# Reading a minibinder interface, edit by edit

The target is the HicB-like antitoxin of toxin-antitoxin system domain-containing protein.

Target sequence: MEQRTFTVILQPETDPEFNGYYNAIVPALPGCFSYGANKEEALSNIKEAITVYLEDLESHGEPIPPDTVEQVKVAV

Starting binder: MTKEEVIKRIRRVNTLLARLLQRGEMTVEEAQQVVEDQKNAVKNYEIPGNFSEEDFKELVRFAEHAAKNQTKNLEELQKAIDAQ

Computed backbone of the complex, before any changes:
Amino acid sequence: MEQRTFTVILQPETDPEFNGYYNAIVPALPGCFSYGANKEEALSNIKEAITVYLEDLESHGEPIPPDTVEQVKVAV
Amino acid sequence: MTKEEVIKRIRRVNTLLARLLQRGEMTVEEAQQVVEDQKNAVKNYEIPGNFSEEDFKELVRFAEHAAKNQTKNLEELQKAIDAQ
């Protein structure tokens, strides 16, 4: 059984009406977006969103994009 | 439906709307209308289930947040499509 890893960017909501909420995006999957009332919920929700996104890609014969994220170190 | 099942349905619908837009099977206006209709179904208690007052308030708040951000997400996605 193969598992795939995707980078998730987790962003706190800036609208004061939704203070404490988080948005989650997946850079490798354009339009894959989720939300949560806290970090843990947003991360759980994005896992489900990724699953749905990948299922749709496969059912329509589209390739799954690779997750190509680079990290660099800088002196601070 | 439980609170968790409603949230899961919102996630699935919103993800599939983005995919439909990317495949050209739906206009951005149509997708945004589905987002709005989904929010209103929650706010108007049109989703099956019995919810405590607190769970219902949380669902409405989640649905409002999700709709606001998905509407913006769909606009940005359409702009990226148009730039290709």
């Amino acid at each position: 059984m193969e598992q795939r890893t995707f980078t998730v960017i987790l962003q706190p909501e800036t609208d004061p009406e939704f203070n404490g909420y988080y948005n989650a995006i997946v850079p490798a999957l354009p339009g894959c977006f989720s939300y949560g009332a806290n970090k843990e919920e947003a991360l759980s929700n994005i896992k489900e969103a990724i699953t749905v996104y990948l299922e749709d890609l496969e059912s329509h014969g589209e390739p799954i994009p690779p997750d190509t994220v680079e990290q660099v170190k800088v002196a601070v | 439906m439980t609170k968790e099942e409603v949230i899961k349905r919102i996630r699935r619908v919103n993800t599939l709307l983005a995919r439909l837009l990317q495949r050209g099977e739906m206009t951005v206006e149509e997708a945004q209308q589905v987002v709005e209709d989904q929010k209103n179904a929650v706010k108007n208690y049109e989703i099956p289930g019995n919810f405590s007052e607190e769970d219902f308030k949380e669902l409405v708040r989640f649905a409002e947040h999700a709709a606001k951000n998905q509407t913006k997400n769909l606009e940005e996605l359409q702009k990226a499509i148009d730039a290709q």

Every structure and outcome here is a computer prediction, and none is a laboratory measurement.

## Ala18Leu/Lys68Ile

What happens when the binder takes a leucine in helix 1 and an isoleucine in helix 3? Predicted affinity decreases sharply against the starting design, which remains the parent, the design on which new edits are made.

Leu18 keeps alanine's contact with target Gly31 and adds Phe33. Ile68 rests against target Phe18 but gives up lysine's salt bridges to Glu13 and Asp15, while binder Arg61 loses its hold on target Glu17 and Tyr21. Either crowding at position 18 or a disturbed helix 3 could be responsible.

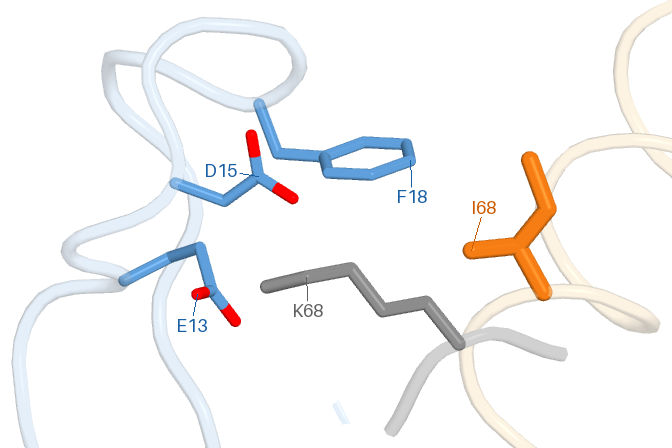
Lys68Ile is shown with the old side chain in gray, the new one in orange, and target Glu13, Asp15 and Phe18 in blue. Here and below, any dashes link polar atoms that lie close in one sampled model; the description keeps to bonds found in a majority of the models.

## Lys8Arg/Arg11Tyr

Does helix 1 benefit from arginine at position 8 and an aromatic ring at 11? The mutant ranks about level with the parent, so neither edit is kept.

Arg8 lies against target Glu48, as lysine does. Tyr11 preserves the hydrogen bond to target Asn45, reaches Ser34 and Tyr35, and bonds to the Tyr35 backbone. Extra contacts evidently need not improve a prediction.

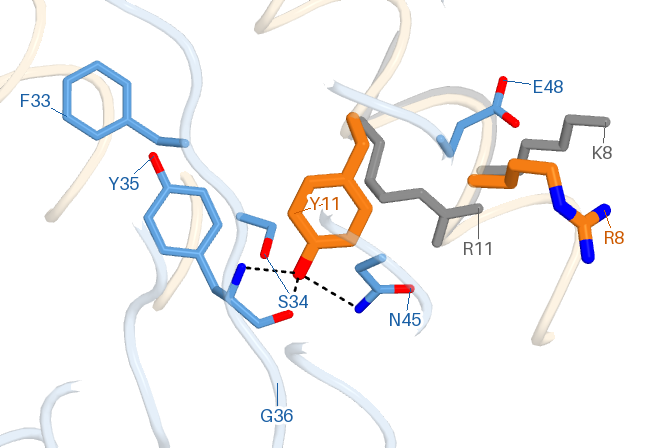
Lys8Arg and Arg11Tyr appear with target Ser34, Tyr35, Asn45 and Glu48.

## Leu16Gln/Leu77Asn

How does the binder fare with polar amides replacing leucines in helices 1 and 3? It underperforms in silico, and both leucines stay.

In the parent, Leu16 sits against target Val52 and Asp56, and Leu77 covers target Pro30 and Gly31. Gln16 only grazes the valine, and Asn77 hardly reaches the loop. Binder Gln70 also loses its hydrogen bonds to target Tyr35. These largely nonpolar patches probably suit leucine better, though the cost cannot be divided between the edits.

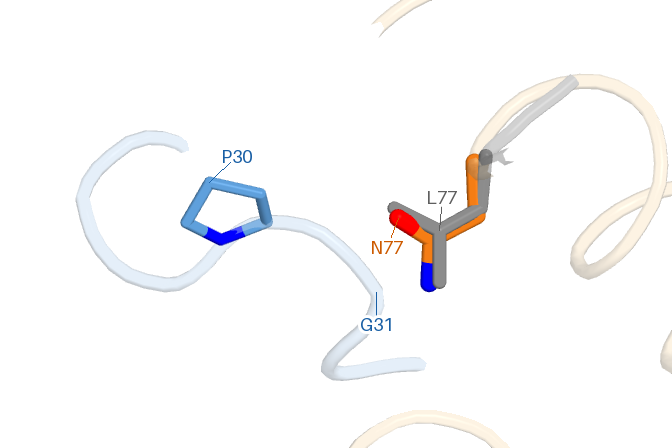
Leu77Asn is drawn beside target Pro30 and Gly31.

## Ala18Thr/Gln70Trp

What follows from a branched threonine in helix 1 and a tryptophan in helix 3? The pair is predicted to be severely damaging and is dropped.

Thr18 touches target Gly31 much as alanine does. Trp70 meets target Phe33 but forfeits glutamine's hydrogen bonds to Tyr35, and binder Lys68 and Asn69 lose their polar links to target Glu13. The bulky ring may unsettle helix 3. However, both mutants that enlarge Ala18 fare very poorly, so limited room there is also plausible.

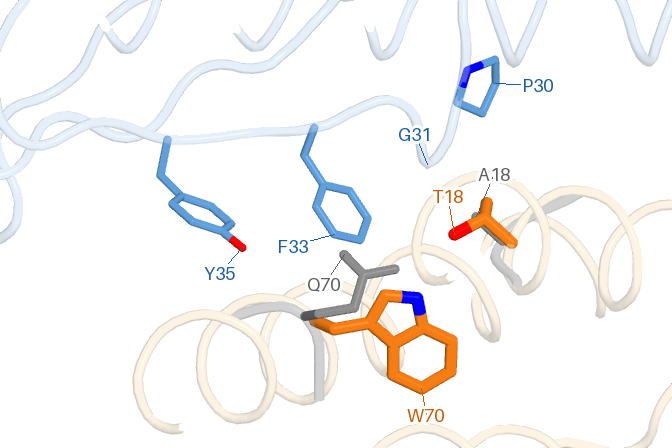
Ala18Thr and Gln70Trp are shown with target Pro30, Gly31, Phe33 and Tyr35.

## Arg23Val/Glu64Asp

What does it do to remove a charge from helix 1 and shorten an acid in helix 3? Predicted affinity hardly moves, and the parent is retained.

Val23 loses arginine's salt bridge to target Asp56 and only brushes His60. Asp64 withdraws from target Phe18, but also from the like charge of Glu17. New links, from binder Glu25 to target His60 and binder Lys68 to target Glu17, may offset the losses.

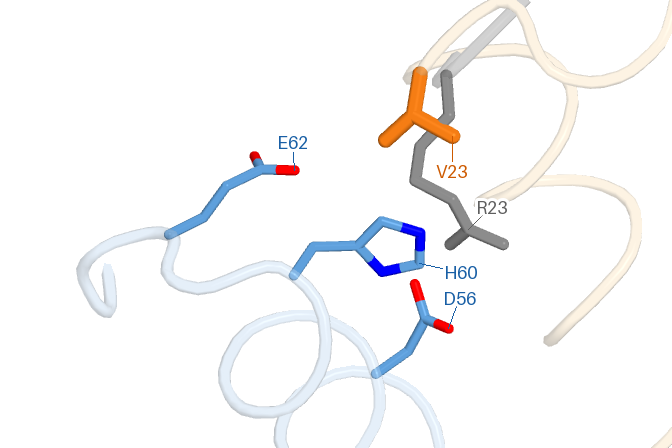
Arg23Val appears near target Asp56, His60 and Glu62.

## Arg19Tyr

Can tyrosine stand in for this helix 1 arginine? The mutant ranks far lower, so Arg19 stays.

Arginine lies along target Tyr53, Asp56 and Leu57 and forms salt bridges with target Asp56 and Glu62. The tyrosine mutant cannot be placed reliably, leaving no new contacts to inspect. A rigid, neutral ring presumably cannot replace a flexible chain that carries positive charge to a pair of acids.

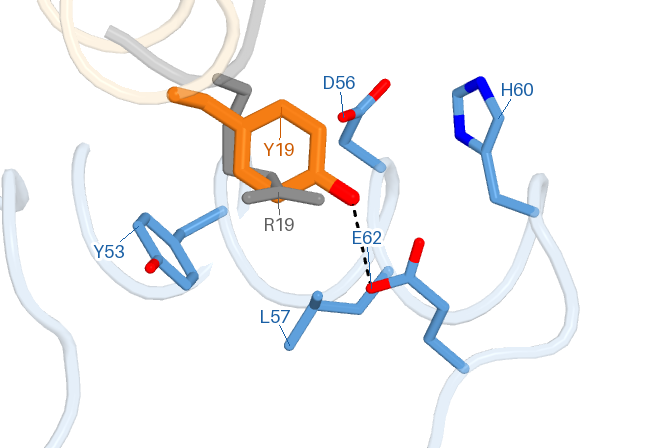
Arg19Tyr is shown among target Tyr53, Asp56, Leu57 and Glu62.

## Arg19Asn/Ala66Tyr

What about a short amide at position 19, together with a tyrosine in helix 3? This is a poorer predicted binder than the parent, and it is set aside.

Asn19 still touches target Tyr53 and hydrogen-bonds to Asp56, but the salt bridges and the Leu57 contact disappear. Tyr66 leans on target Tyr35, as alanine does. The missing charge is the likelier cause, although Ala66Tyr is not tested alone.

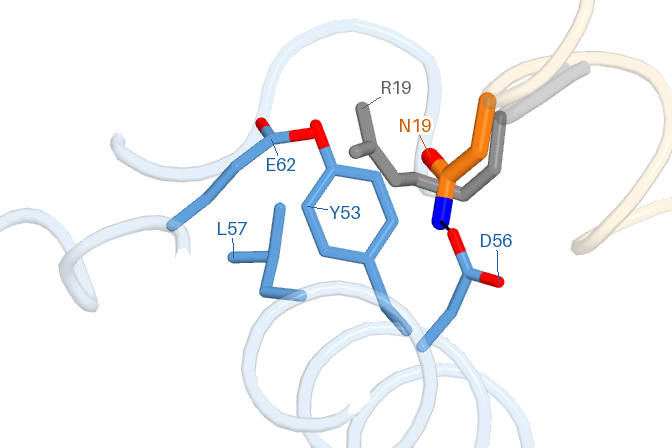
Arg19Asn is drawn with target Tyr53, Asp56, Leu57 and Glu62.

## Lys68Asp

How much does reversing a charge in helix 3 matter? The edit is predicted to be tolerated, with no clear gain, and the parent keeps lysine.

Asp68 makes no lasting target contact, so the salt bridges to target Glu13 and Asp15 appear dispensable, perhaps because water competes for these loop charges. Losing those bridges is therefore unlikely, by itself, to explain the steep fall of Ala18Leu/Lys68Ile.

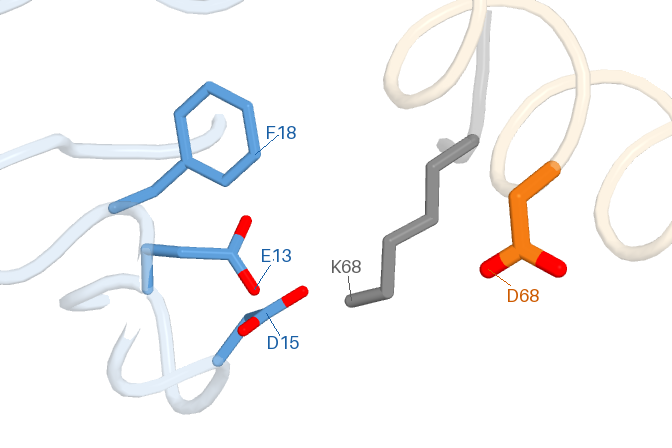
Lys68Asp appears beside target Glu13, Asp15 and Phe18.

## Phe62Pro

What does a proline do in place of this helix 3 phenylalanine? The mutant outperforms the parent in silico and becomes the new parent.

Phe62 only skims target Tyr21, Tyr35, Glu41 and Asn45, and Pro62 just grazes Tyr21. Binder Asn69 shifts from target Tyr35 to Phe33, and binder Gln70 loses its hydrogen bonds to that tyrosine. These contacts do not explain the gain. Proline restricts the backbone and might alter how the helix sits.

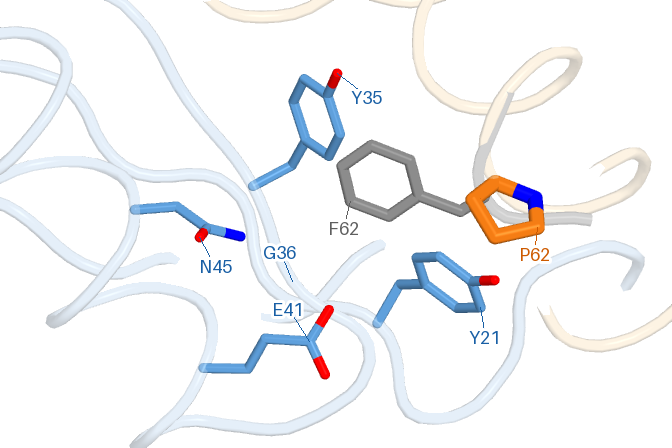
Phe62Pro is shown with target Tyr21, Tyr35, Glu41 and Asn45.

## Arg61Lys

Does it matter which basic residue occupies position 61 of helix 3? The two rank about equally, and the edit is not carried forward.

Lysine keeps the hydrogen bond to the backbone of target Glu17 and the contact with Phe18, while losing arginine's contact with Tyr21. That last contact seems to contribute little.

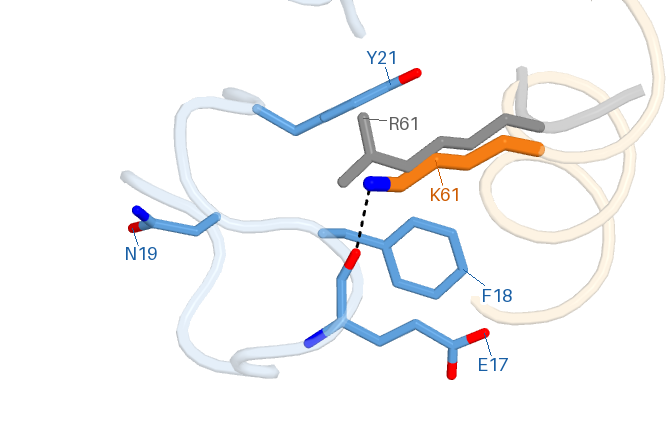
Arg61Lys is drawn near target Glu17, Phe18 and Tyr21.

## Arg19Leu

Would a purely hydrophobic side chain suit position 19? Predicted affinity decreases steeply, and the parent stands.

Leucine could in principle mimic the way arginine's carbon chain meets target Tyr53 and Leu57, but it offers no charge to target Asp56 and Glu62. No dependable bound arrangement emerges. Together with the tyrosine and asparagine mutants, this suggests that the site needs reach and positive charge.

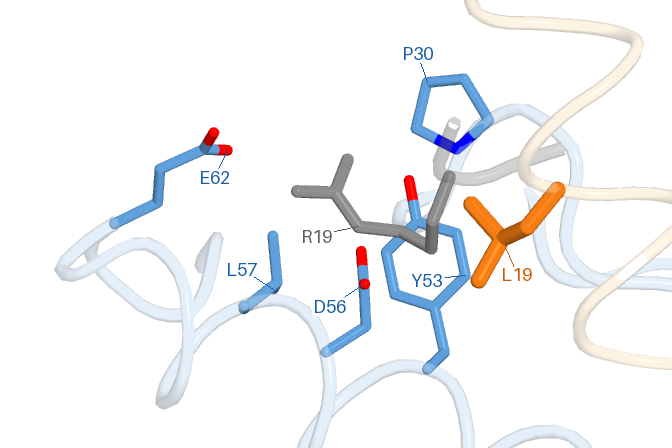
Arg19Leu appears among target Tyr53, Asp56, Leu57 and Glu62.

## Arg61Leu/Asn69Lys

What if helix 3 loses a positive charge at 61 and gains one at 69? The combination is predicted to be advantageous, and both edits join the parent.

Asn69 hydrogen-bonds to target Glu13 and touches Phe33. Lys69 turns that bond into a salt bridge, adds a hydrogen bond to target Asn23, and lays its chain against target Phe18, Phe33 and Tyr35. Leu61 gives up arginine's contacts with target Glu17, Phe18 and Tyr21 and finds no stable replacement here. Lysine's fit to an acid flanked by aromatic rings is the more apparent explanation, but neither edit is isolated.

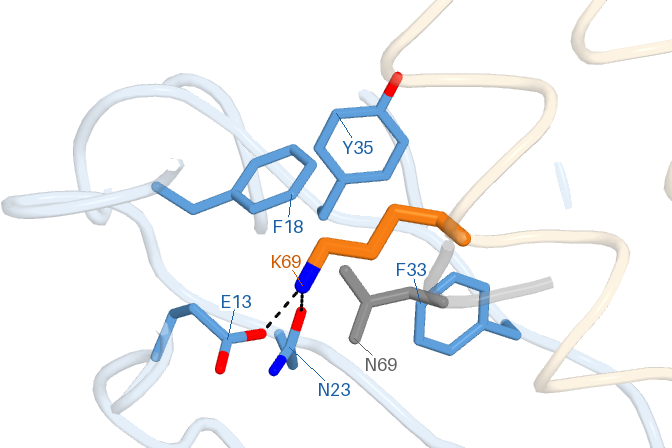
Asn69Lys is shown with target Glu13, Phe18, Asn23, Phe33 and Tyr35.

## Arg11Val/Pro62Phe

How does a valine in helix 1 combine with the return of phenylalanine at 62? The mutant is a better predicted binder and takes over as parent.

Val11 trades arginine's hydrogen bond to target Asn45 and salt bridge to Glu48 for close contact with both residues and Ala49. Binder Lys8 now hydrogen-bonds to target Ser44 and Asn45, possibly using the vacated room. Where Pro62 scarcely reaches target Tyr35, Phe62 settles against Tyr35, Gly36 and Glu41, and its backbone bonds to target Tyr21. Phenylalanine engages more fully than in the starting design, so its value may depend on its neighbors. The credit belongs to the pair.

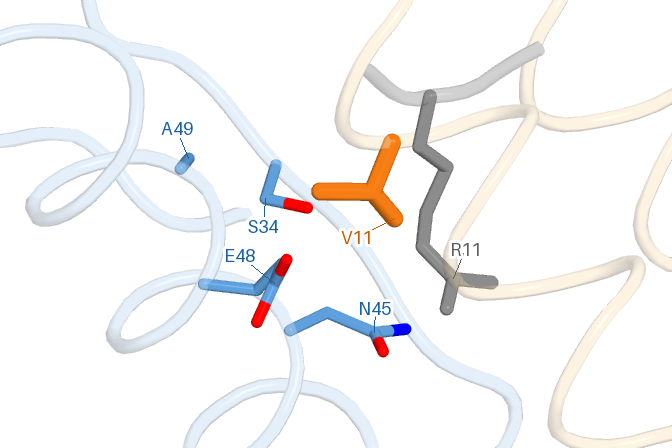
Arg11Val is drawn beside target Ser34, Asn45, Glu48 and Ala49.

## Lys8Ile/Phe62Tyr

What comes of making position 8 nonpolar while adding a hydroxyl at 62? Predicted affinity is essentially unchanged, and neither edit is adopted.

Ile8 still touches target Glu48 but cannot hydrogen-bond to Ser44 or Asn45 through its side chain. Tyr62 retains most of phenylalanine's contacts and adds bonds to target Asn45 and the Tyr35 backbone. The gains and losses may cancel.

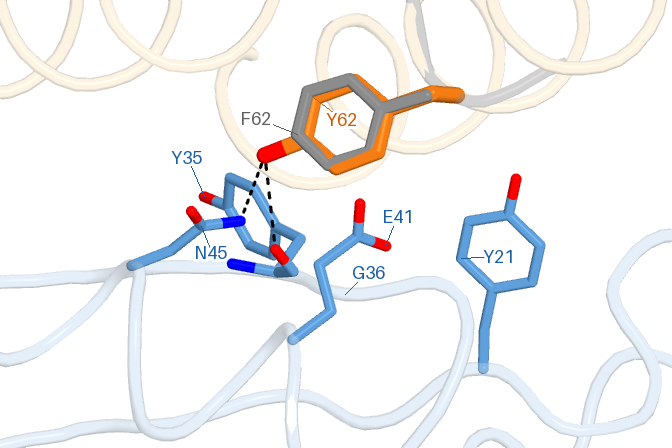
Phe62Tyr appears with target Tyr21, Tyr35, Glu41 and Asn45.

## Arg23Lys

Is lysine any different from arginine at position 23 of helix 1? It performs about the same in silico, so arginine remains.

Lys23 preserves the salt bridge to target Asp56 and the contact with His60, to which it also hydrogen-bonds. Given the earlier tolerance of Arg23Val/Glu64Asp, this position looks much less demanding than binder Arg19, one turn away.

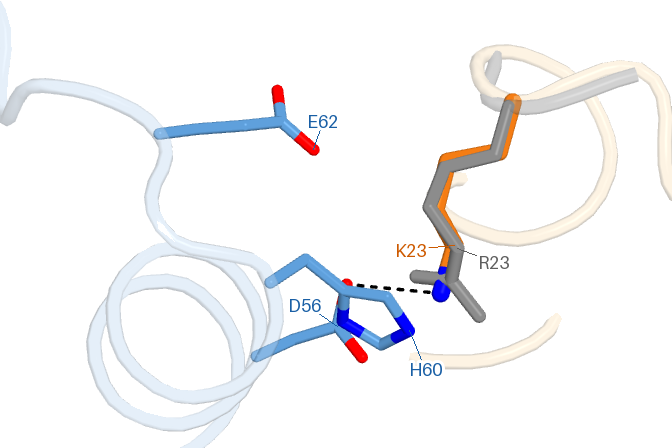
Arg23Lys is shown near target Asp56, His60 and Glu62.

## Lys8Gln/Asn14Tyr

How does helix 1 respond to glutamine at 8 and tyrosine at 14? The mutant ranks alongside the parent, which is kept.

Gln8 holds on to target Asn45 and Glu48 but loses the bond to Ser44. Tyr14 replaces asparagine's hydrogen bond to target Tyr35 with packing, while binder Gln70 and Asn73 gain bonds to that same residue. The target tyrosine seems to accept several arrangements of partners.

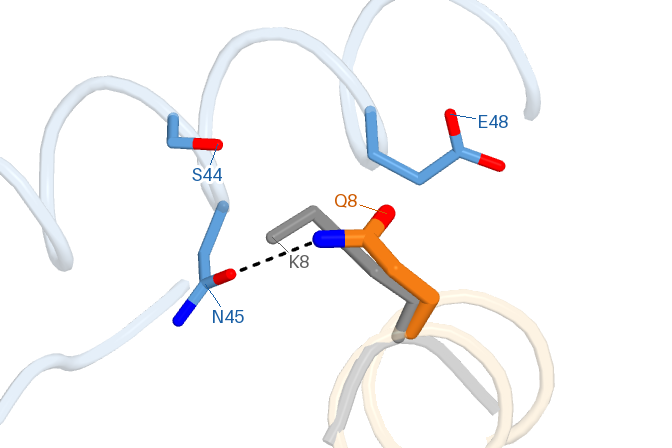
Lys8Gln is drawn with target Ser44, Asn45 and Glu48.

## Glu64Leu/Gln70Met

Does a more hydrophobic helix 3 change the picture? The edits are predicted to be tolerated without clear benefit, and they are left out.

Leu64 keeps the contact with target Phe18 and removes a negative charge near Glu17. Met70 lies against target Phe33 and bonds to Tyr35 through its backbone, in place of glutamine's side-chain bond. Binder Asn14 and Phe62 both lose contact with target Tyr35, which may offset any gain.

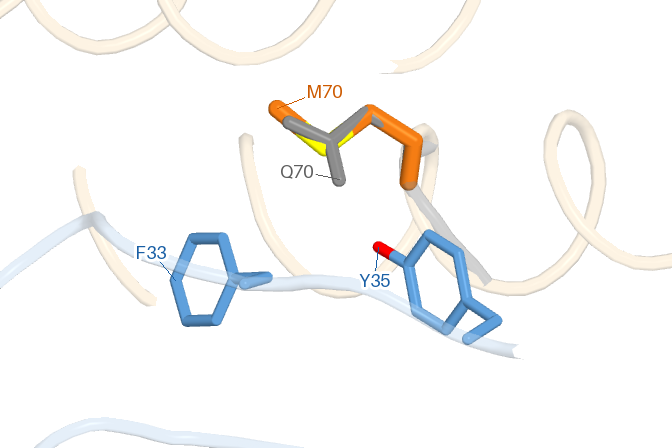
Gln70Met appears beside target Phe33 and Tyr35.

## Arg11Val/Arg61Leu/Asn69Lys and what the target wants

The best design of the series ranks far higher than the start. It carries Arg11Val/Arg61Leu/Asn69Lys, with position 62 back at phenylalanine.

Final binder: MTKEEVIKRIVRVNTLLARLLQRGEMTVEEAQQVVEDQKNAVKNYEIPGNFSEEDFKELVLFAEHAAKKQTKNLEELQKAIDAQ

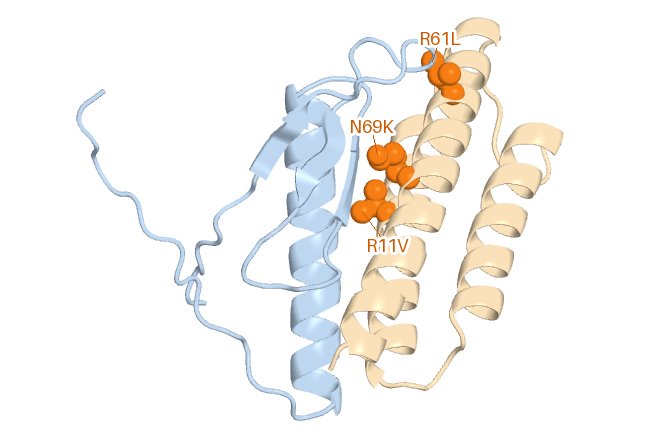
The final complex shows the target in pale blue and the binder in pale orange, with side chains that differ from the start as orange spheres.

On binder helix 1, the predictions most clearly favor Arg19, whose long, positive side chain lies along target Tyr53 and Leu57 and pairs with target Asp56 and Glu62. Evidence from paired edits also supports compact Val11 near target Ala49, hydrophobic Leu16 on target Val52, and small Ala18 against target Gly31.

On helix 3, they favor Lys69 reaching past aromatic rings to target Glu13, in combination with Leu61, which rests on target Phe18 and Tyr21 in the final model. Binder Phe62 and His65 pack around target Tyr35, and nonpolar Leu77 covers target Gly31. Binder positions 8, 23 and 64 appear permissive, and the charge at 68 can be reversed with little predicted effect.

The predictions disfavor neutral replacements for Arg19, the polar pair at 16 and 77, and larger residues at 18 combined with Ile68 or Trp70. They give little reward for extra hydrogen bonds alone, and seem to prefer side chains whose size, nonpolar surface and charge all match the patch they face.